Interviewer: What is the target?

Designer: An IclR family transcriptional regulator from Burkholderiales, or possibly one domain of it.

Interviewer: And the site?

Designer: A patch made largely of loops and strands, mixing hydrophobic side chains with positively charged ones. Every structure and binding effect we discuss is a computed prediction, with nothing measured.

Interviewer: The target sequence is: MSSSQSVRSVARAIGILQAMNRQPVSTIDMLHLQTSLPKPTIVRLLRTLEDLLLVRHAPQHGAYYLTSEVRSLSSGYHSEPQIVEAAMSLMDAMTLKVKWPMAIAVFEDNAVVVRYSTIPLSPLALLHSSINMRLSLASRALGRAYLAFCDNEEQEIILDALTLSNNVEDAPTRDRVAFQALLQDIRSNGYATRSRTVRPVSQTIAVPILVQNRVVATVGLTFFSSVLTDKKAIATYLADLQELARNVSTRLQQLDNPSHDQALSNAKNSLKHKDK

The starting design, a 70-residue minibinder, is: SEYIEITSPESVILLLLAHDVRNTVTDDDEIILEYDPDNVSEDQIQELYDFLADEENYQKIVDMFHGFEI

The two are predicted to dock like this:
């Protein structure tokens, strides 16, 4: 048994919410399989979650679903919402125009994790496109763009960690000299592409999103290699992708420092009301 | 709109992109194409359905889309 100061029922309730988040509608049988919790335990915890308005029972379907109240559990978390908020409309507009899907990712735990994808807006959405949410820093374009543009100290730390990775896509970092030369080429060119040995049916071109010379996210456009060559895709889309990245950076700075007068006015009014 | 002769999985991709043709898979695993008739002719759509009705062609499309990753 793990040494635990944790409250078991709380841990189990969170586990149920996480399992329900994997699909829009959940049955007791599904939650049992997903959590390994006894069904009577699941029923009791679902009742509590219903009382808290986080879950609702749909009796006509014999099922349960999350309510919009679950958004309150994440509304205080800043970095991911600000990046998606800054980028979403620009990414949507580009995909609607050029039809190729886009993705934006952030660094997490020695990978980049996709936070938003426009693939649902692309004609390619419904013929079994799989979206891998966690992407190798070493082999995927979004990851390579992050790694090439992070500062030298951060890059060395990450490269050291990646040489110990069990992910086959991270193996190129074990030839440190060749891999750092690749990263320098990416930095010089201003964009990255996916390793040709990884999923050759498609290709991504990706660029960093820089705020005050720090890479905070990466954004890319994915296309079928049989339809576009890398050279043609770069010639056609890179400049627009780089302009999109600059516009996202500007919006991120505005979100961190919204309209100065409006933000100050809102804060002052909030403090005045609380003081009275 | 430009008619695209369908000879390969690549021409299917070009058609979907050029004319914004979407798809939905039914409970019976049938593909229903969704499109604006002002953007693409019914003859073009019928040619696409005919192409997808061939099991070998359909499987090539599925395999290609399965390989589409970020």

How do they meet?

Designer: The binder's first helix lies against target residues including Trp100, Phe224 and Val227, its first strand runs beside the target's Pro123 loop, and its third helix and tail reach toward the target's Phe224 and arginines. Each trial is compared with the incumbent, the best design so far.

Interviewer: Does M64I/E69Y leave the predicted affinity intact?

Designer: No, it drops. In the binder's third helix, Ile64 touches the target's Phe224 just as methionine did. In the tail, Tyr69 rests against the target's Asn132 and Arg199, but loses glutamate's salt bridges to Arg140 and Arg199 and a backbone hydrogen bond to Ser202. The missing charge is a likely cause, though the mutations aren't separated.

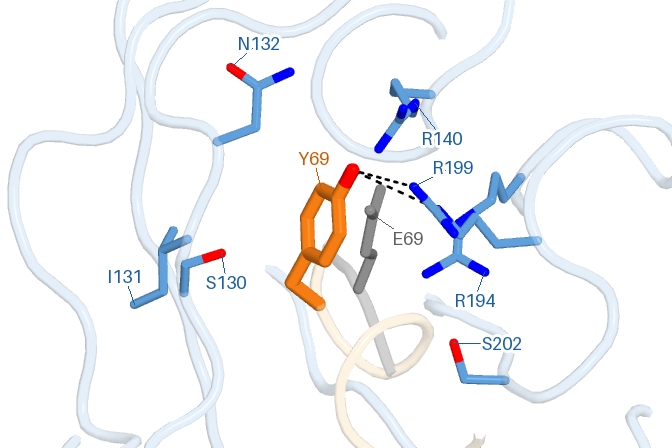
E69Y near the target's Arg140, Arg194 and Arg199, with the old side chain gray, the new one orange and target residues blue. These views use one predicted model apiece and draw its polar contacts as dashes; a bond that most other predictions lack is treated as absent in the text.

Interviewer: Assume D20Y is introduced. Is binding predicted to drop?

Designer: Yes, sharply. The binder's Asp20, in the loop after the first helix, sits against the target's Lys99. With tyrosine, the binder has no reliable modelled placement. A small acid plausibly suits that lysine better than a bulky neutral ring does.

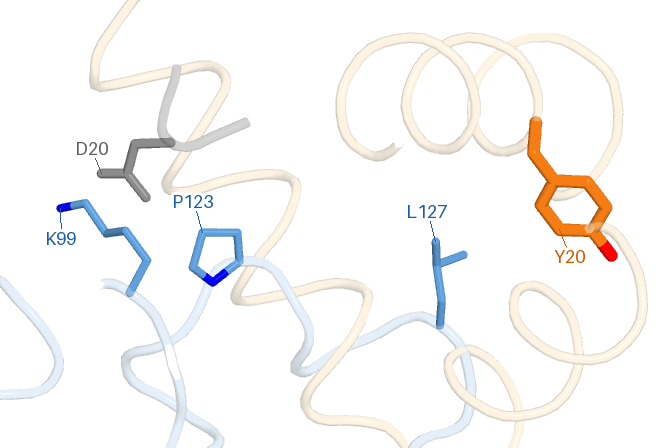
D20Y laid onto the earlier design's pose, near the target's Lys99, Pro123 and Leu127.

Interviewer: If we introduce E10F/L14N, should we expect an improvement?

Designer: No, expect a decline. Both are in the binder's first helix. Phe10 keeps glutamate's contact with the target's Ser226 and also reaches Val227, while Asn14 gives up leucine's packing on that valine. A short polar side chain may be a poor partner for valine, but either mutation could be responsible.

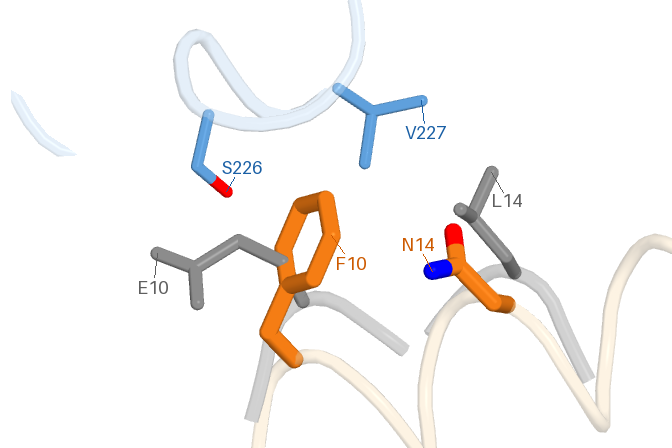
E10F/L14N beside the target's Ser226 and Val227.

Interviewer: What is your verdict on F68H: a help, a hindrance, or neither?

Designer: A serious hindrance, by prediction. Phe68, in the binder's tail, nestles among the target's Pro101, Leu124, Ser202, Thr222, Phe223 and Phe224. With histidine, no convincing arrangement of the complex emerges. I infer that this largely nonpolar pocket needs a larger, greasier ring.

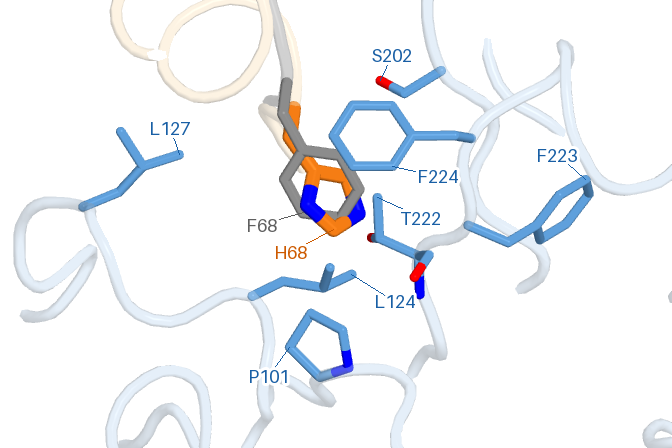
F68H among the target's Pro101, Leu124, Thr222 and Phe224.

Interviewer: Is affinity expected to hold up with N23Y?

Designer: It is actually predicted to increase. In the binder's first strand, Tyr23 lies against the target's Leu126, as asparagine did, perhaps offering it more nonpolar surface. The binder's Arg22 gains hydrogen bonds to the target backbone at Pro120 and Ser122, and its Glu10 gains one to Ser226, though some packing elsewhere is lost. This becomes the incumbent.

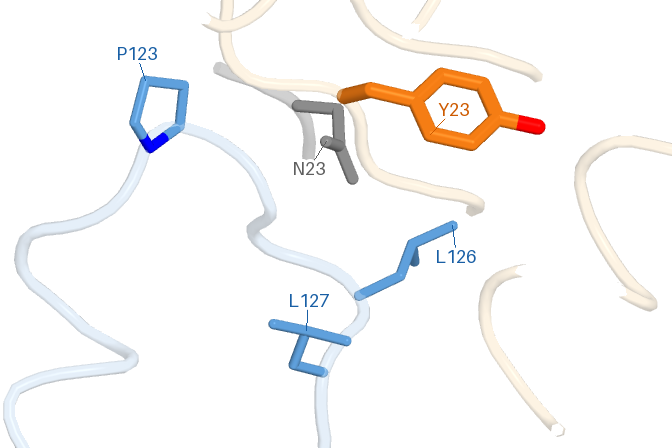
N23Y beside the target's Pro123, Leu126 and Leu127.

Interviewer: Suppose we make D20Q/I70S. Does predicted binding fall?

Designer: Yes, a long way. The binder's Asp20 forms a salt bridge with the target's Lys99 in the incumbent, and Gln20 merely touches that lysine. At the binder's tip, Ser70 loses isoleucine's packing on the target's Ala103, Ser130 and Leu142, and its backbone bonds to Arg194 and Thr204 instead of Arg194 and Arg140. Lost charge and lost hydrophobic contact could both contribute.

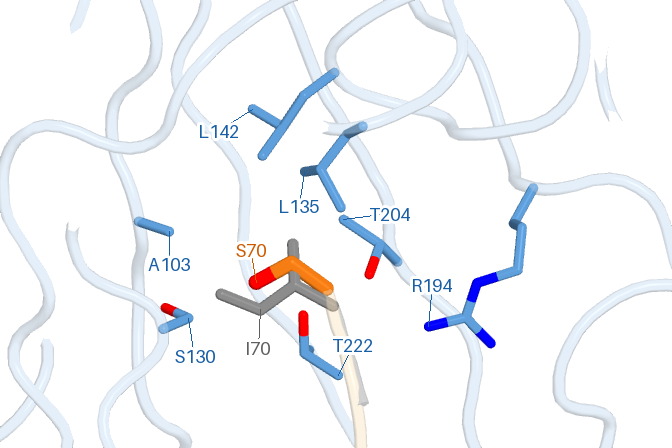
I70S near the target's Ala103, Leu142, Arg194 and Thr204.

Interviewer: Should we expect F68W/I70P to improve the binder?

Designer: Yes, an improvement is expected. The binder's Trp68 occupies the same pocket, adding the target's Ile119 and letting go of Phe223. Pro70 packs against the target's Ser130, Met133 and Leu135, leaving Ala103 and Leu142, and keeps the backbone hydrogen bonds to Arg140 and Arg194. A fuller pocket or a stiffer tail might explain the gain. Both mutations join Tyr23 in the new incumbent.

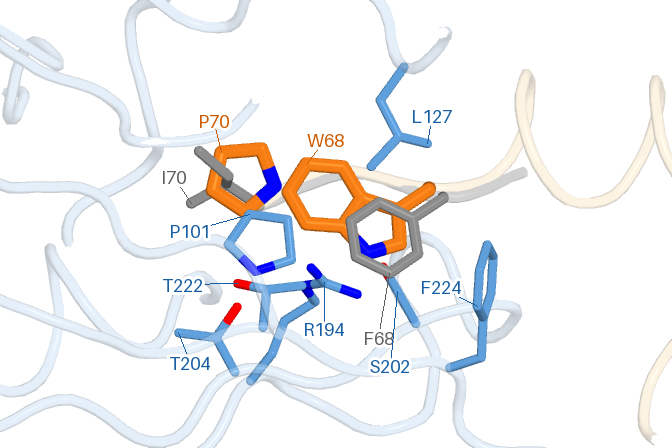
F68W/I70P near the target's Pro101, Leu127, Arg194 and Phe224.

Interviewer: How do you judge the reversal W68F: helpful, harmful, or neither?

Designer: Harmful to predicted binding. The binder's Phe68 touches the target's Leu124 and Phe223 but loses Ile119 and Leu127. Since Pro70 stays, this shows that tryptophan itself contributes, probably by filling the pocket better. Proline's own share remains unknown, and the incumbent keeps both.

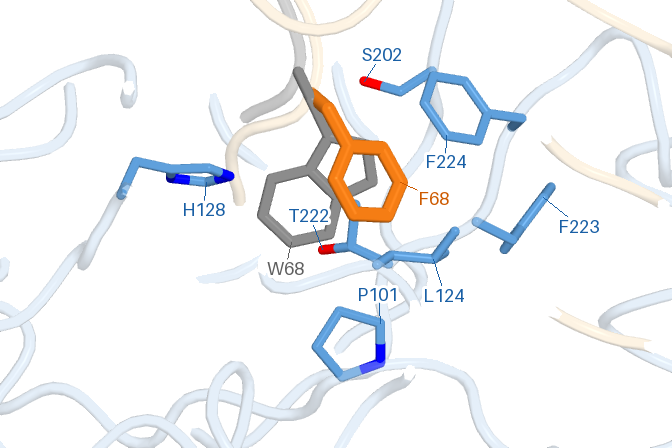
W68F, with the old binder laid onto the new pose, near the target's Pro101, Leu124 and Phe224.

Interviewer: Does R22L/E69Y preserve the computed affinity?

Designer: No, it falls steeply. In the incumbent, the binder's Arg22 hydrogen-bonds to the target backbone at Pro120, and Glu69 forms salt bridges with the target's Arg140 and Arg199. Neither replacement can do the same, and the variant finds no dependable pose. Tyr69 again appears in a losing design, but again alongside another mutation.

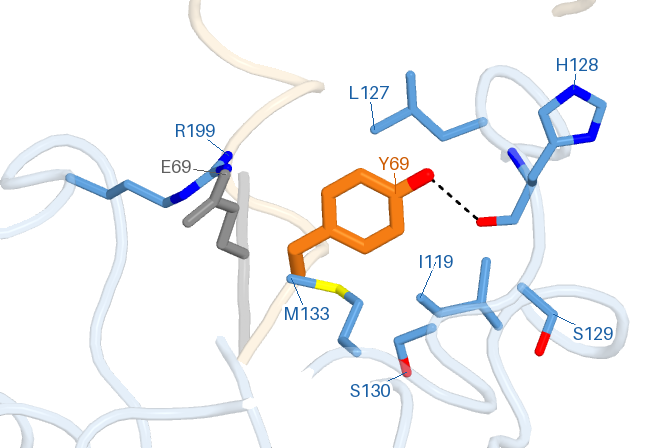
E69Y near the target's His128, Met133 and Arg199.

Interviewer: Assume Y23M goes in. Is binding predicted to weaken?

Designer: No, it's predicted to strengthen. Tyrosine's packing on the target's Leu126 gives way to hydrogen bonds between the backbone of the binder's Met23 and that of the target's Pro123 and Ala125. Nearby, the binder's Arg22 regains a bond to the target's Ser122, Thr24 meets Leu127, and Asp27 bonds to His128. Methionine's side chain makes none of these, so it may simply let the strand settle closer. Met23 is carried forward.

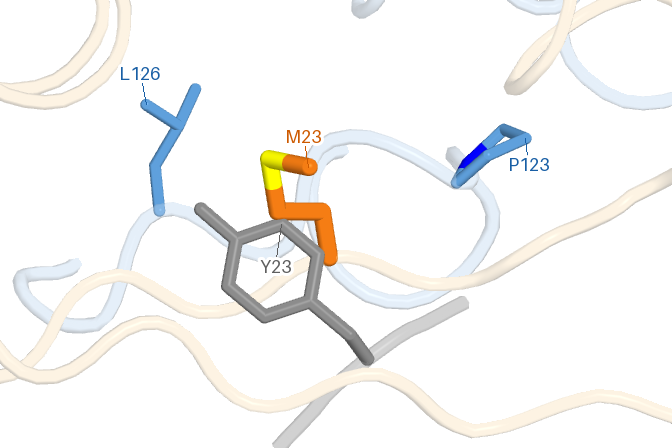
Y23M beside the target's Pro123 and Leu126.

Interviewer: If we introduce G67N, should we expect a gain?

Designer: No, expect no meaningful change. Gly67, ending the binder's third helix, only grazes the target. Asn67 rests on the target's Val201, but the neighboring His66 loses its backbone hydrogen bond to the target's Arg199. The effects may cancel, and glycine stays.

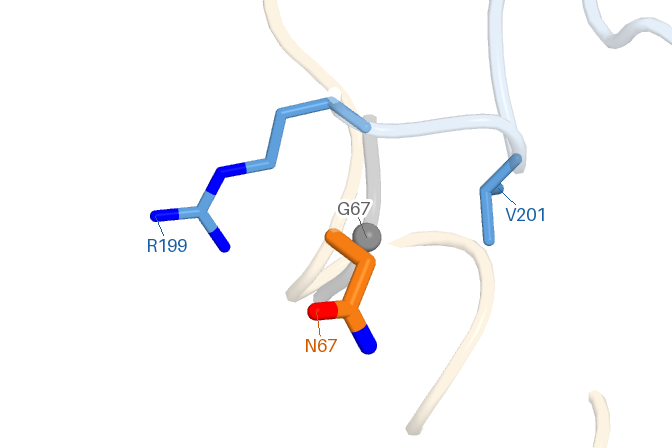
G67N beside the target's Arg199 and Val201.

Interviewer: And your verdict on E10H: help, hindrance, or neither?

Designer: A predicted hindrance. The binder's Glu10 hydrogen-bonds to the target's Ser226 and packs against it and Val227. His10 bonds to the serine's backbone and still touches the valine, but the binder's Leu14 loses its contact there. Both ring substitutions at position 10 accompany that loss, so a ring may fit awkwardly, though the phenylalanine variant also replaced Leu14.

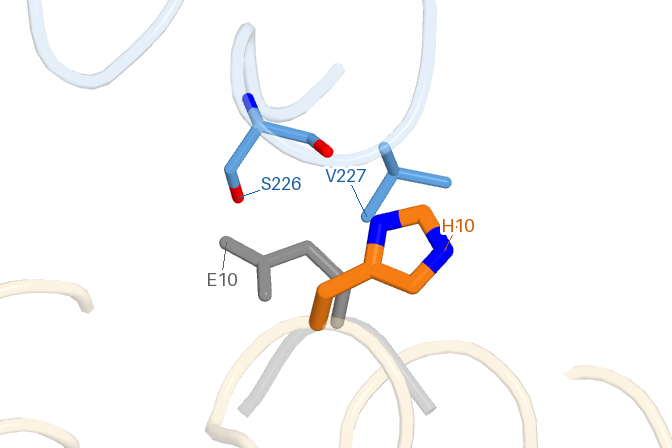
E10H beside the target's Ser226 and Val227.

Interviewer: Does D27E leave the modelled affinity intact?

Designer: Yes, it's about the same. Asp27, in the loop after the binder's first strand, hydrogen-bonds to the target's His128. The longer Glu27 loses that bond and just brushes Leu127, while the binder's Thr24 shifts from the target's Leu127 to Ala125. The bond seems dispensable, but with nothing gained, aspartate stays.

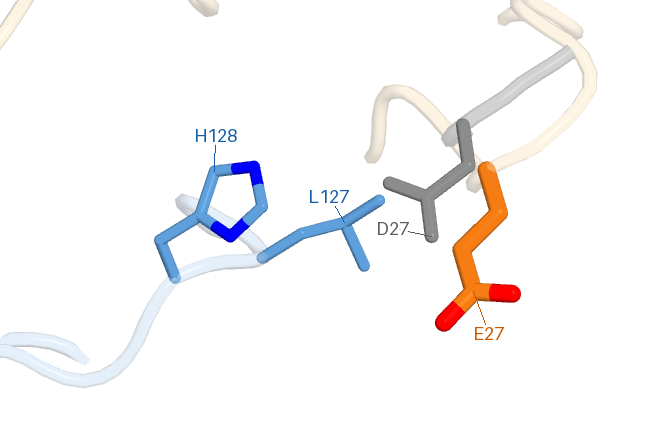
D27E beside the target's Leu127 and His128.

Interviewer: Say we make I13W. Is binding predicted to drop?

Designer: Yes, heavily. Ile13, in the binder's first helix, fits against the target's Trp100, Leu124, Phe224 and Val227. Tryptophan touches all of these and Pro123 too, but its neighbors suffer: Glu10 loses its bond to the target's Ser226, Leu14 leaves Val227, and Leu17 leaves Leu124. The large ring probably props the helix away from the surface.

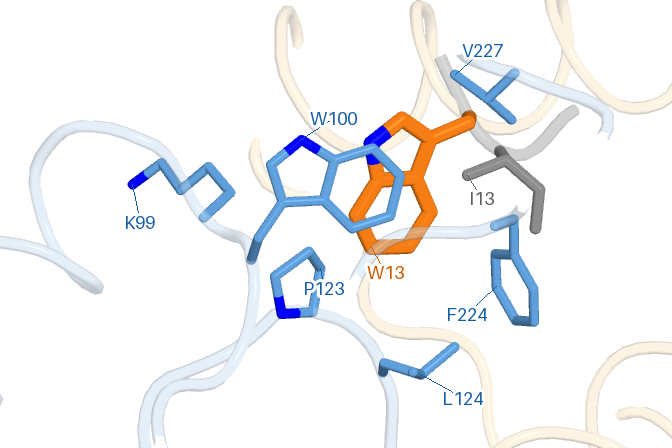
I13W among the target's Trp100, Leu124, Phe224 and Val227.

Interviewer: Which design is best overall?

Designer: The one carrying N23M/F68W/I70P. It is predicted to bind far better than the start, with a confidently modelled interface.

Its sequence is: SEYIEITSPESVILLLLAHDVRMTVTDDDEIILEYDPDNVSEDQIQELYDFLADEENYQKIVDMFHGWEP

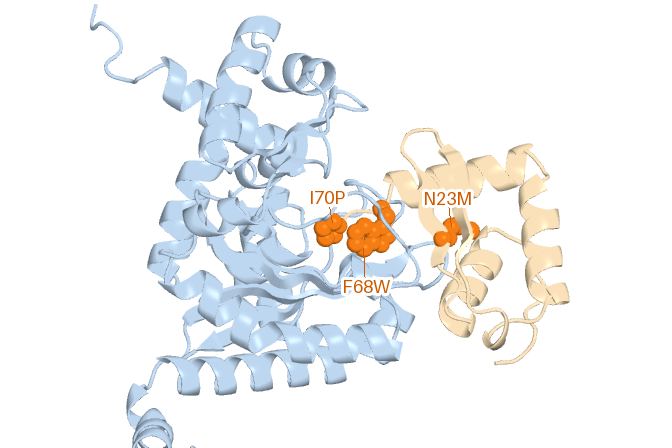
The whole final complex, with the target pale blue, the binder pale orange and side chains that differ from the start as orange spheres.

Interviewer: So what does this target want from a binder?

Designer: The predictions favor a large hydrophobic ring at binder position 68, in the pocket around the target's Pro101 and Phe224, with tryptophan ahead of phenylalanine and histidine poor. In the first helix they favor a compact aliphatic residue at 13, supported by Leu14 and Leu17, and glutamate at 10. At 23, methionine does best of those tried, apparently allowing backbone pairing with the target's Pro123 loop.

They also favor aspartate at 20 facing the target's Lys99. With less certainty, because these changed only in pairs, they favor Arg22 bonding to the target backbone, Glu69 facing the target's Arg140 and Arg199, and a nonpolar residue at 70 whose backbone reaches Arg140 and Arg194. Positions 27 and 67 tolerate the modest changes tried. Avoid removing the acids that face the target's positive charges, making hydrophobic contacts polar, or putting bulky rings at 10, 13 or 20.